# Substitutions in a minibinder against HmoA

The starting design is a 70-residue minibinder that sets its fourth helix and a separate loop against strands and helices of the heme-degrading monooxygenase HmoA from Actinomycetes. Structures and binding effects alike are computed with a model, not measured.

Target sequence: MADTQVFRVMLRMQILPGKEQEFERVWYSVADVVGENPANVGQWLSKSAEEEGVYYIMSDWADEAGFRAFERSDAHVEHRKKLHPYRSHGTMTTQHVVFDLGRERLEARR

Starting binder: QNFKFDLKNPSVINILKSVFLGEDFMYLDDEELKKVAKKAAKKYGYSDEFVDELFKKYSPYELETIAIKA

Computed backbone of the complex, before any changes:
């Protein structure tokens, strides 16, 4: 039953050569800027297994309006400013989550 | 304020490319990027207000995506 429409934002970022570890540390250090927003449901940082230097930042939001409000906020401006020096280009796609069969099962097993 | 943005318009795309594909992009914060956008927009007859409203309505990541993919 897909009665929840989590709004997912996926950023694909090319990180500058040699800046990968620092980017990972900075991303983690500023994650609360996003996570403290009441509309944020989750965040993930992934490193591409195929493309050198490529990272994916995934964030889940209770709805699109919540994400768009965050985007307009001063908190978002500051978050972007802290991540900006580490990457050359980034693209964004958006998604509506249809099914989520994920981490609840893994956490229940632990 | 009453603008209906056409992100397929070639002039708008050229403004975005000037900003997000410019050589200095990596060294500019969001306010500096908006200043670059206003300078470029003036060449195409768009006001500072048009740029302010464009950057208010769309995510900087969305605008960058348009510039890259267009």
């Amino acid at each position: 039953m897909a009665d929840t429409q989590v709004f997912r934002v996926m950023l694909r970022m090319q990180i500058l050569p040699g800046k990968e570890q620092e980017f990972e540390r900075v991303w983690y250090s500023v994650a609360d800027v996003v996570g403290e927003n009441p509309a944020n449901v989750g965040q993930w940082l992934s490193k591409s297994a195929e493309e050198e230097g490529v990272y994916y930042i995934m964030s889940d939001w209770a709805d699109e309006a919540g994400f768009r409000a965050f985007e307009r906020s001063d908190a978002h401006v500051e978050h972007r400013k802290k991540l900006h020096p580490y990457r050359s280009h980034g693209t964004m796609t958006t998604q509506h989550v249809v099914f989520d069969l994920g981490r609840e099962r893994l956490e229940a097993r632990r | 304020q009453n603008f209906k943005f056409d992100l397929k318009n070639p002039s708008v795309i050229n403004i975005l490319k000037s900003v997000f594909l410019g050589e200095d992009f990596m060294y500019l914060d969001d306010e500096e990027l908006k200043k670059v956008a206003k300078k470029a927009a003036k060449k195409y007859g768009y006001s500072d207000e048009f740029v302010d409203e464009l950057f208010k309505k769309y995510s900087p990541y969305e605008l960058e995506t348009i510039a890259i993919k267009a």

On binder helix 4, Tyr61 nestles among target Leu11, Met13, Arg80 and Met92, while Thr65 and Ile68 lie along a target strand. Binder Asp30, Glu62 and Glu64 form salt bridges with target Arg80, Arg68 and Arg87, respectively. In the binder loop, the backbones of Phe25 and Leu28 hydrogen-bond to target His84. Each mutant is made from, and compared with, the working design, meaning the best so far.

## 1. p.Leu21Gly, p.Ser59Trp, p.Ile68Asn

Together, p.Leu21Gly, p.Ser59Trp and p.Ile68Asn are predicted to be severely damaging. No reliable bound arrangement emerges. Binder Ser59 normally hydrogen-bonds to target Glu71, binder Ile68 rests on target His89 and Thr91, and binder Leu21 grazes that histidine. Crowding by tryptophan, lost nonpolar packing or a helix loosened by glycine could each contribute.

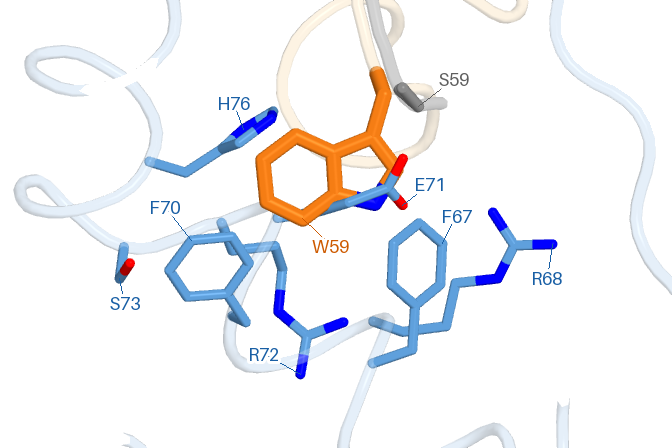
Binder p.Ser59Trp is overlaid on the earlier pose, old side chain gray and new orange, with target residues including Glu71 and His76 in blue. Each close-up shows one of several predicted models, with close polar atoms joined by dashes; the text counts only contacts that most of the models share.

## 2. p.Glu64Asp

With p.Glu64Asp alone, predicted affinity falls steeply. Binder Glu64 pairs with target Arg87 and hydrogen-bonds to the backbone of target Gly90, whereas the mutant cannot be placed with confidence. Aspartate keeps the charge but is one methylene shorter, suggesting sensitivity to geometry in this sequence background.

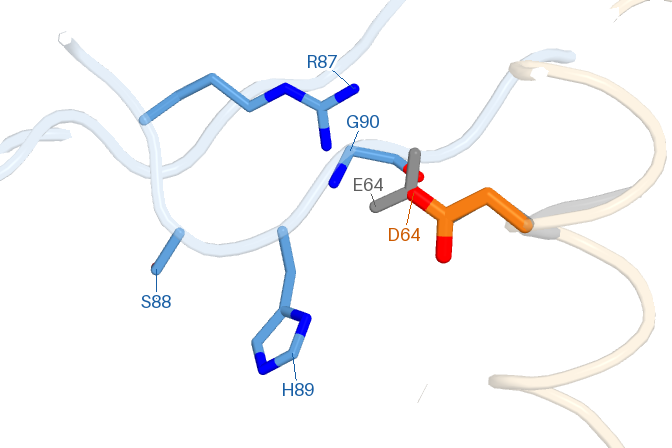
Binder p.Glu64Asp is overlaid on the earlier pose beside target Arg87 and Gly90.

## 3. p.Met26Ala, p.Pro60Tyr

The pair p.Met26Ala and p.Pro60Tyr is predicted to be advantageous, and both enter the working design. Binder Ala26 gives up methionine's packing against target Leu16 and only brushes target His84. Binder Tyr60 leans on target Arg80, as proline does, and neighbouring Tyr61 gains contact with target His76. Replacing proline may let helix 4 settle differently, but neither substitution is tested alone.

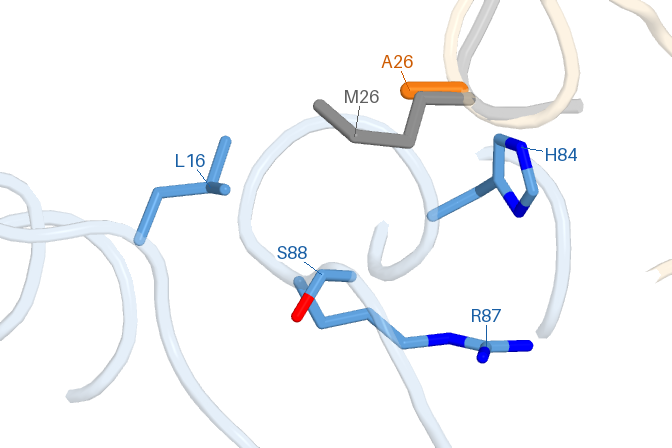
Binder p.Met26Ala appears with target Leu16, His84, Arg87 and Ser88.

## 4. p.Ile68Val

With p.Ile68Val, computed binding goes up, and the substitution is carried forward. Binder Val68 sits against target His89 and Thr91, just as isoleucine does. A smaller branched, nonpolar side chain may fit this strand surface more comfortably, although the unchanged partners reveal no clear cause.

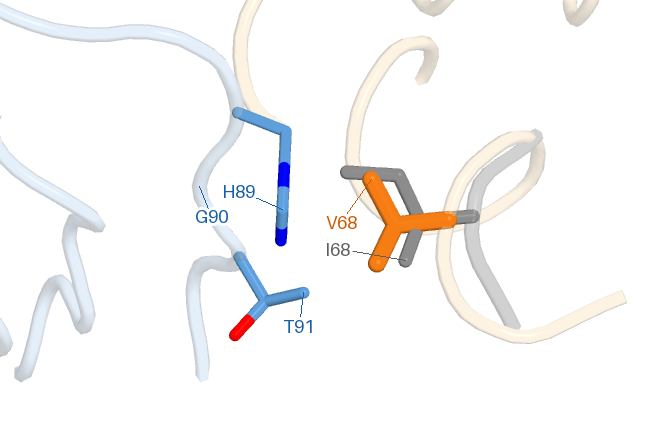
Binder p.Ile68Val faces target His89, Gly90 and Thr91.

## 5. p.Asp24Glu, p.Glu64Asp

Combining p.Asp24Glu with p.Glu64Asp is predicted to be highly damaging, and the complex becomes uncertain. Binder Asp24 has no stable partner on the target. Suspicion therefore rests on binder position 64, which engages target Arg87 and Gly90 and where aspartate alone causes a large loss in mutant 2.

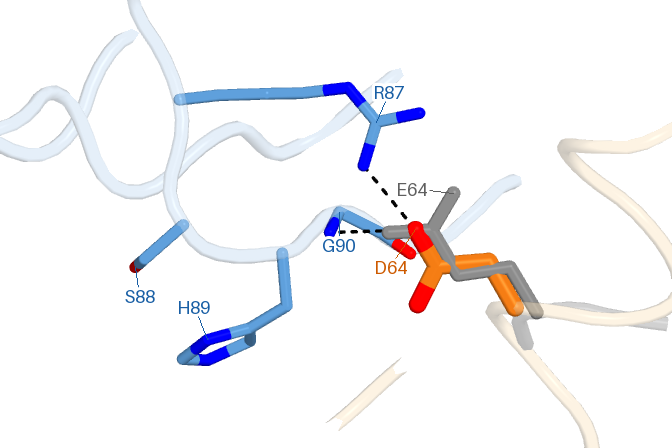
Binder p.Glu64Asp is shown beside target Arg87 through Gly90.

## 6. p.Glu62Ser, p.Glu64Ala

With p.Glu62Ser and p.Glu64Ala, computed binding goes down sharply. The binder loses the carboxylates that pair with target Arg68 and Arg87, and it has no dependable placement. Losing both salt bridges is a plausible cause, though their separate shares are unresolved.

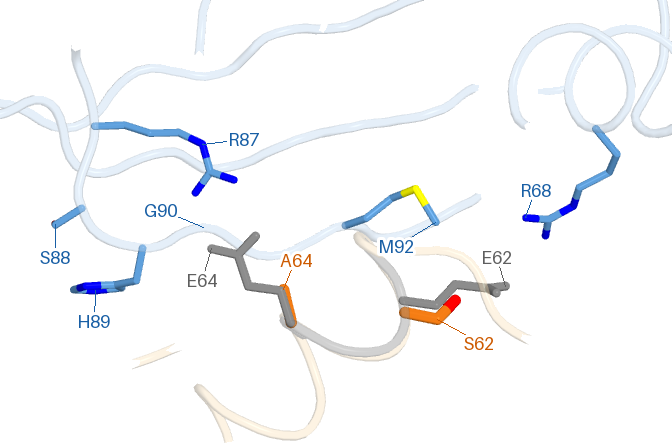
Binder p.Glu62Ser and p.Glu64Ala are superimposed on the earlier pose near target Arg68, Arg87, Gly90 and Met92.

## 7. p.Asn9Asp, p.Asp24Glu, p.Glu64Asp

When p.Asn9Asp, p.Asp24Glu and p.Glu64Asp come together, predicted affinity falls far below that of the working design. Neither binder Asn9 nor Asp24 touches the target consistently, and the mutant's position is unresolved. The shortened acid facing target Arg87 is again the likeliest cause, and the added negative charge offers no rescue.

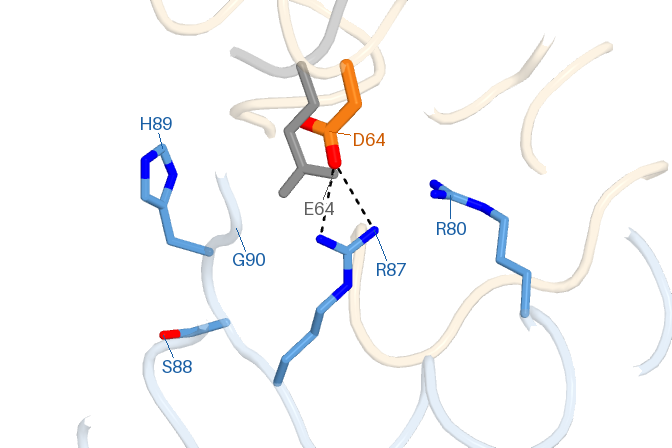
Binder p.Glu64Asp is drawn with target Arg80, Arg87 and Gly90.

## 8. p.Phe50Tyr

The substitution p.Phe50Tyr is predicted to be tolerated, with computed binding essentially unchanged. Neither ring makes lasting contact with the target from binder helix 3, which fits the neutral effect of adding a hydroxyl. The working design keeps phenylalanine.

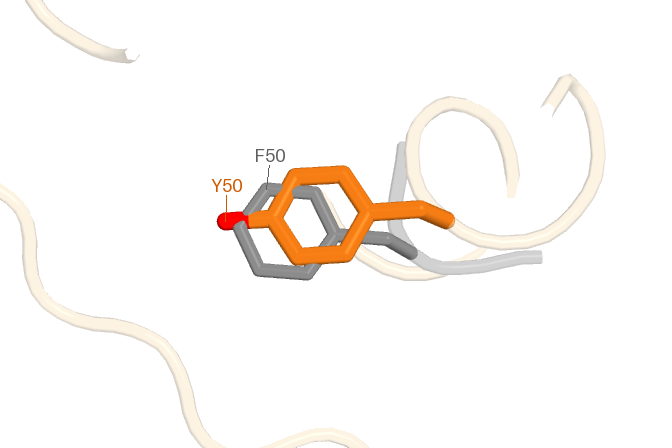
Binder p.Phe50Tyr is shown with no target residue near enough to draw.

## 9. p.Glu64Asp

Applied alone to the current working design, p.Glu64Asp is predicted to be strongly damaging. Here, however, binder Asp64 retains the salt bridge to target Arg87 and the hydrogen bond to target Gly90. Binder Ala26 and Tyr61 even gain packing against target Pro85 and Arg87, respectively. Aspartate can evidently reach the same partners, and the contacts do not explain the loss.

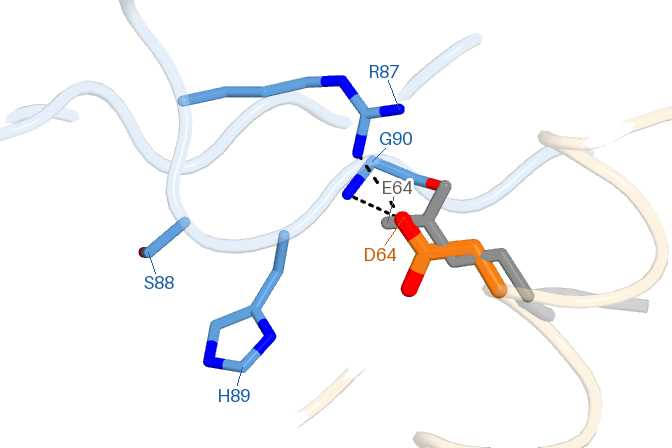
Binder p.Glu64Asp lies alongside target Arg87, Ser88, His89 and Gly90.

## 10. p.Asp30Glu, p.Ser59Ala, p.Tyr61Arg

With p.Asp30Glu, p.Ser59Ala and p.Tyr61Arg, computed binding goes down heavily, and no convincing complex forms. Arginine at binder position 61 would bring positive charge to a largely nonpolar patch beside target Arg80. The mutant also lengthens the acid paired with that target arginine and removes the hydroxyl bonded to target Glu71, so blame cannot be assigned.

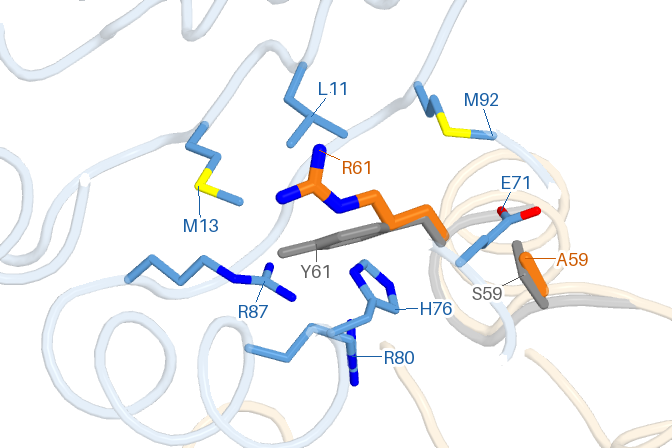
Binder p.Tyr61Arg and p.Ser59Ala are overlaid on the earlier pose among target Leu11, Met13, Glu71, Arg80 and Met92.

## 11. p.Phe25Asp, p.Tyr61Leu

The combination of p.Phe25Asp and p.Tyr61Leu is predicted to be very damaging, leaving the binding mode undefined. In the working design, Phe25 covers target His84, Arg87 and Ser88, while binder Tyr61 spans target Leu11, Met13, His76, Arg80 and Met92. Neither replacement offers a broad, flat ring, so lost packing at either site could be responsible.

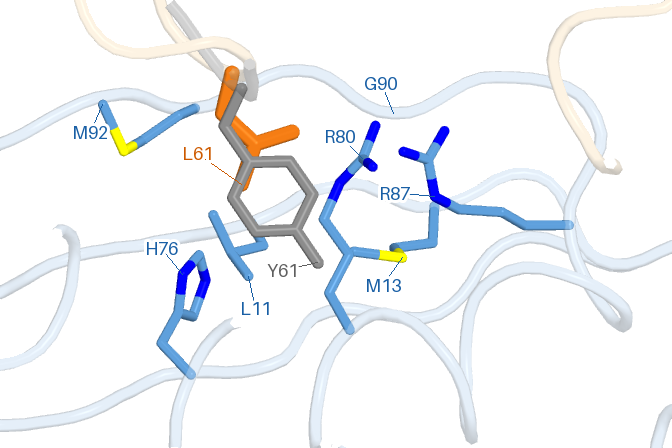
Binder p.Tyr61Leu is shown among target Leu11, Met13, His76, Arg80 and Met92.

## 12. p.Asp30Tyr, p.Tyr61Trp, p.Glu64Tyr

With p.Asp30Tyr, p.Tyr61Trp and p.Glu64Tyr, predicted affinity falls drastically, and the binder cannot be positioned reliably. The new tyrosines remove the charges that pair with target Arg80 and Arg87. Tryptophan may also overfill the site of binder Tyr61, but this mutant cannot establish that.

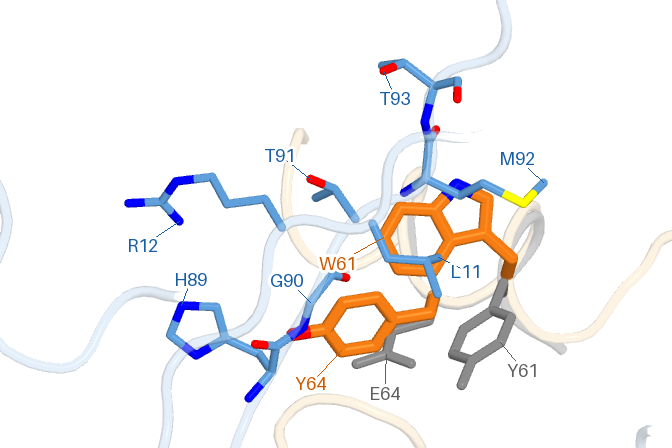
Binder p.Tyr61Trp and p.Glu64Tyr are superimposed on the earlier pose near target Leu11, Arg12 and His89 through Thr93.

## 13. p.Phe25Asn, p.Ala26Lys

Introducing p.Phe25Asn and p.Ala26Lys is predicted to be severely damaging. Binder Asn25 only skims target His84, while binder Lys26 now makes a backbone hydrogen bond to that histidine and rests on target Ser88. Binder Tyr27 and Asp30 gain packing with target Leu16 and Arg80, respectively. These rearranged contacts may be a poor exchange for the phenyl ring, although the lysine could carry its own cost.

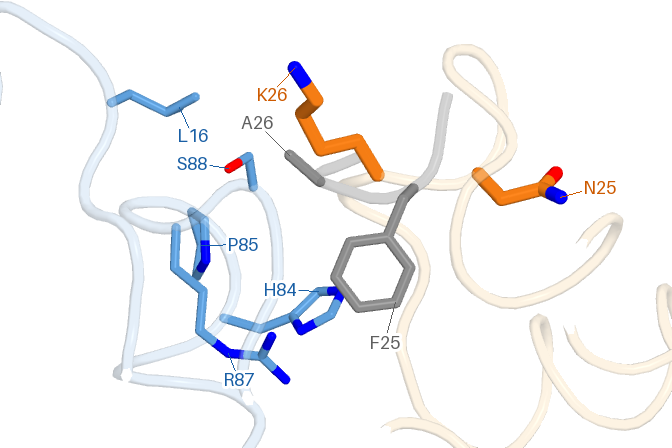
Binder p.Phe25Asn and p.Ala26Lys appear with target Leu16, His84, Pro85, Arg87 and Ser88.

## 14. p.Thr65Gln

With p.Thr65Gln, computed binding goes down by a wide margin. Binder Thr65 lies against target Thr91 and hydrogen-bonds to the backbone of target Met92, whereas the mutant yields no trustworthy complex. The longer, more flexible glutamine probably cannot reproduce that close approach to the strand.

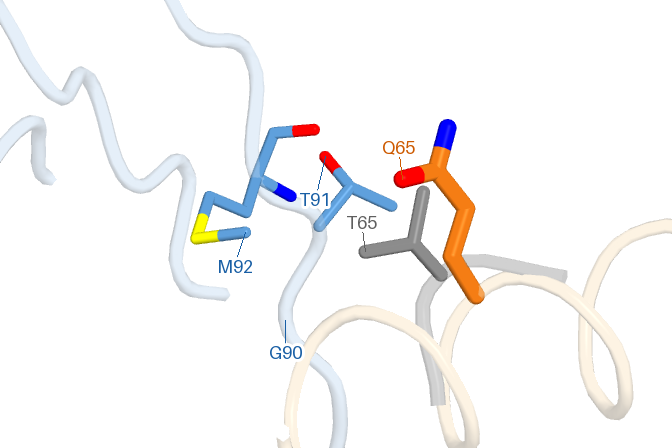
Binder p.Thr65Gln is shown against target Gly90, Thr91 and Met92.

## 15. p.Ala26His, p.Ser59Asn

With p.Ala26His and p.Ser59Asn, predicted affinity falls. Binder His26 replaces alanine's glancing contacts with packing against target Leu16 and a hydrogen bond to the backbone of target Pro85. Binder Asn59 preserves serine's interactions with target Glu71. The contacts leave the decline unexplained, and added interactions clearly need not improve a prediction.

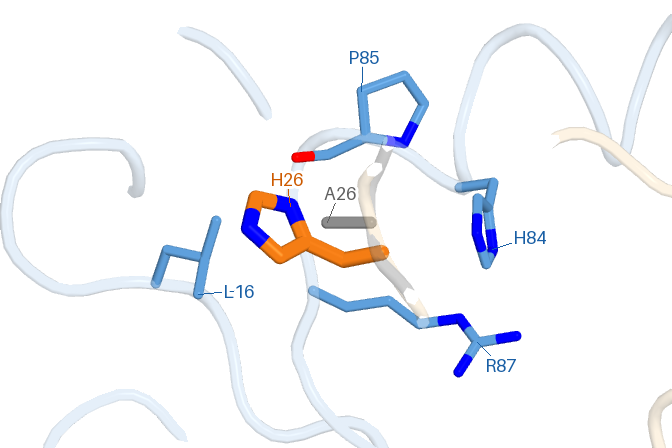
Binder p.Ala26His sits near target Leu16, His84, Pro85 and Arg87.

## 16. p.Glu62Ile

On its own, p.Glu62Ile is predicted to be highly damaging, and the docking becomes uncertain. Binder Glu62 pairs with target Arg68 and touches target Met92, but also lies near the like charge of target Glu71. Isoleucine removes attraction and repulsion together, so the salt bridge appears to matter more.

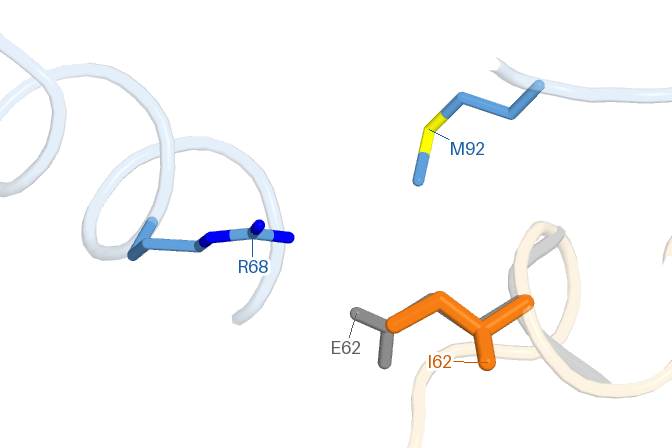
Binder p.Glu62Ile is overlaid on the earlier pose beside target Arg68 and Met92.

## 17. p.Leu21Lys

With p.Leu21Lys, computed binding goes down. Leu21, on binder helix 1, makes only light contact with target His89, and lysine keeps no consistent contact. So small an interface change suggests that leucine may also support the binder's own fold.

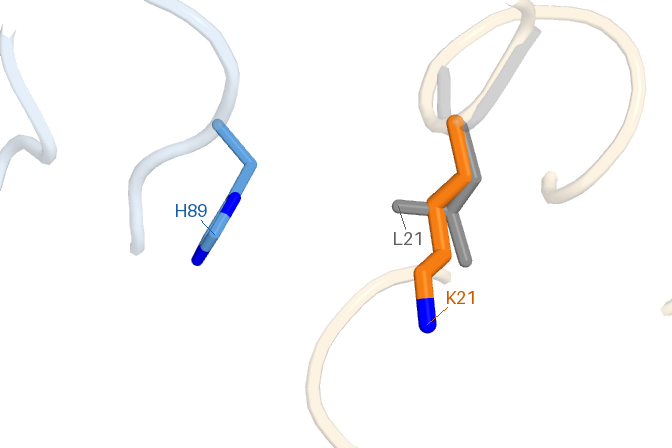
Binder p.Leu21Lys is drawn with target His89.

## 18. p.Tyr27Lys, p.Phe50Tyr, p.Glu64Asp

Together, p.Tyr27Lys, p.Phe50Tyr and p.Glu64Asp are predicted to be advantageous, and all three are kept. Binder positions 27 and 50 have no persistent target contact before or after. Binder Asp64 holds glutamate's interactions with target Arg87 and Gly90, while binder Ala26 and Tyr61 gain packing against target Pro85 and Arg87, respectively.

The same contact changes accompany a large loss in mutant 9, so they do not explain the gain. Because p.Phe50Tyr alone is neutral, p.Tyr27Lys may be involved, but it is never isolated and the effect could require the combination.

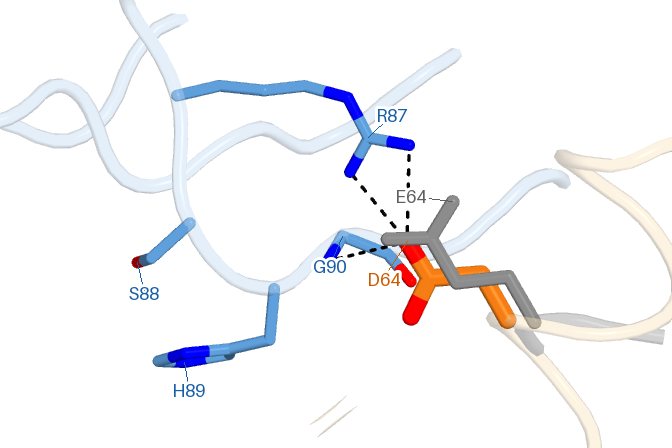
Binder p.Glu64Asp is shown next to target Arg87 through Gly90.

## The final design and what HmoA wants from a binder

Mutant 18 is the best design overall, with a confidently modelled interface and predicted binding far above that of the start. It carries p.Met26Ala, p.Tyr27Lys, p.Phe50Tyr, p.Pro60Tyr, p.Glu64Asp and p.Ile68Val.

Final binder: QNFKFDLKNPSVINILKSVFLGEDFAKLDDEELKKVAKKAAKKYGYSDEYVDELFKKYSYYELDTIAVKA

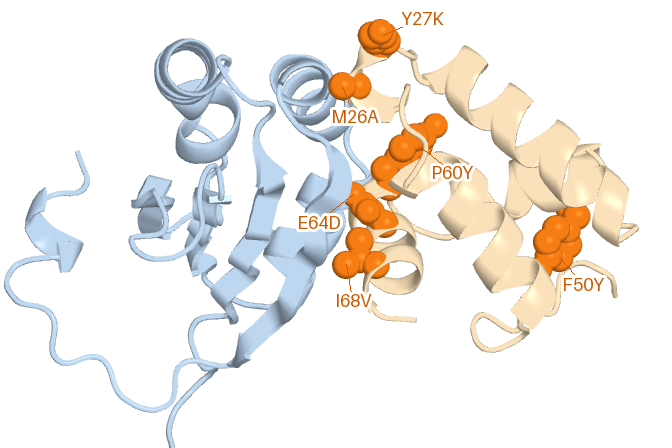
The final complex shows the target in pale blue and the binder in pale orange, with side chains that differ from the start as orange spheres.

The predictions favor aromatic packing bordered by acids. Binder Tyr61 occupies the patch around target Leu11, Met13 and Met92, and binder Phe25 covers target His84, which the binder's loop backbone also hydrogen-bonds. Acids at binder positions 30, 62 and 64 meet target Arg80, Arg68 and Arg87. The case for binder Glu62 rests on a single substitution, whereas Phe25, Asp30 and Tyr61 are changed only in combinations.

Along the target strand from His89 to Met92, the predictions favor compact binder side chains: a hydrogen-bonding threonine at 65 and a nonpolar valine at 68. They also support binder Ala26 with Tyr60, leucine at 21, and a small polar Ser59 facing target Glu71.

The changes to avoid, on this computed evidence, are removing the interface acids, replacing the binder's rings at 25 and 61, putting glutamine at 65 and placing lysine at 21. Shortening binder Glu64 to aspartate depends on context: it is favored alongside Lys27 and Tyr50, but every other mutant carrying it is predicted to bind far more weakly.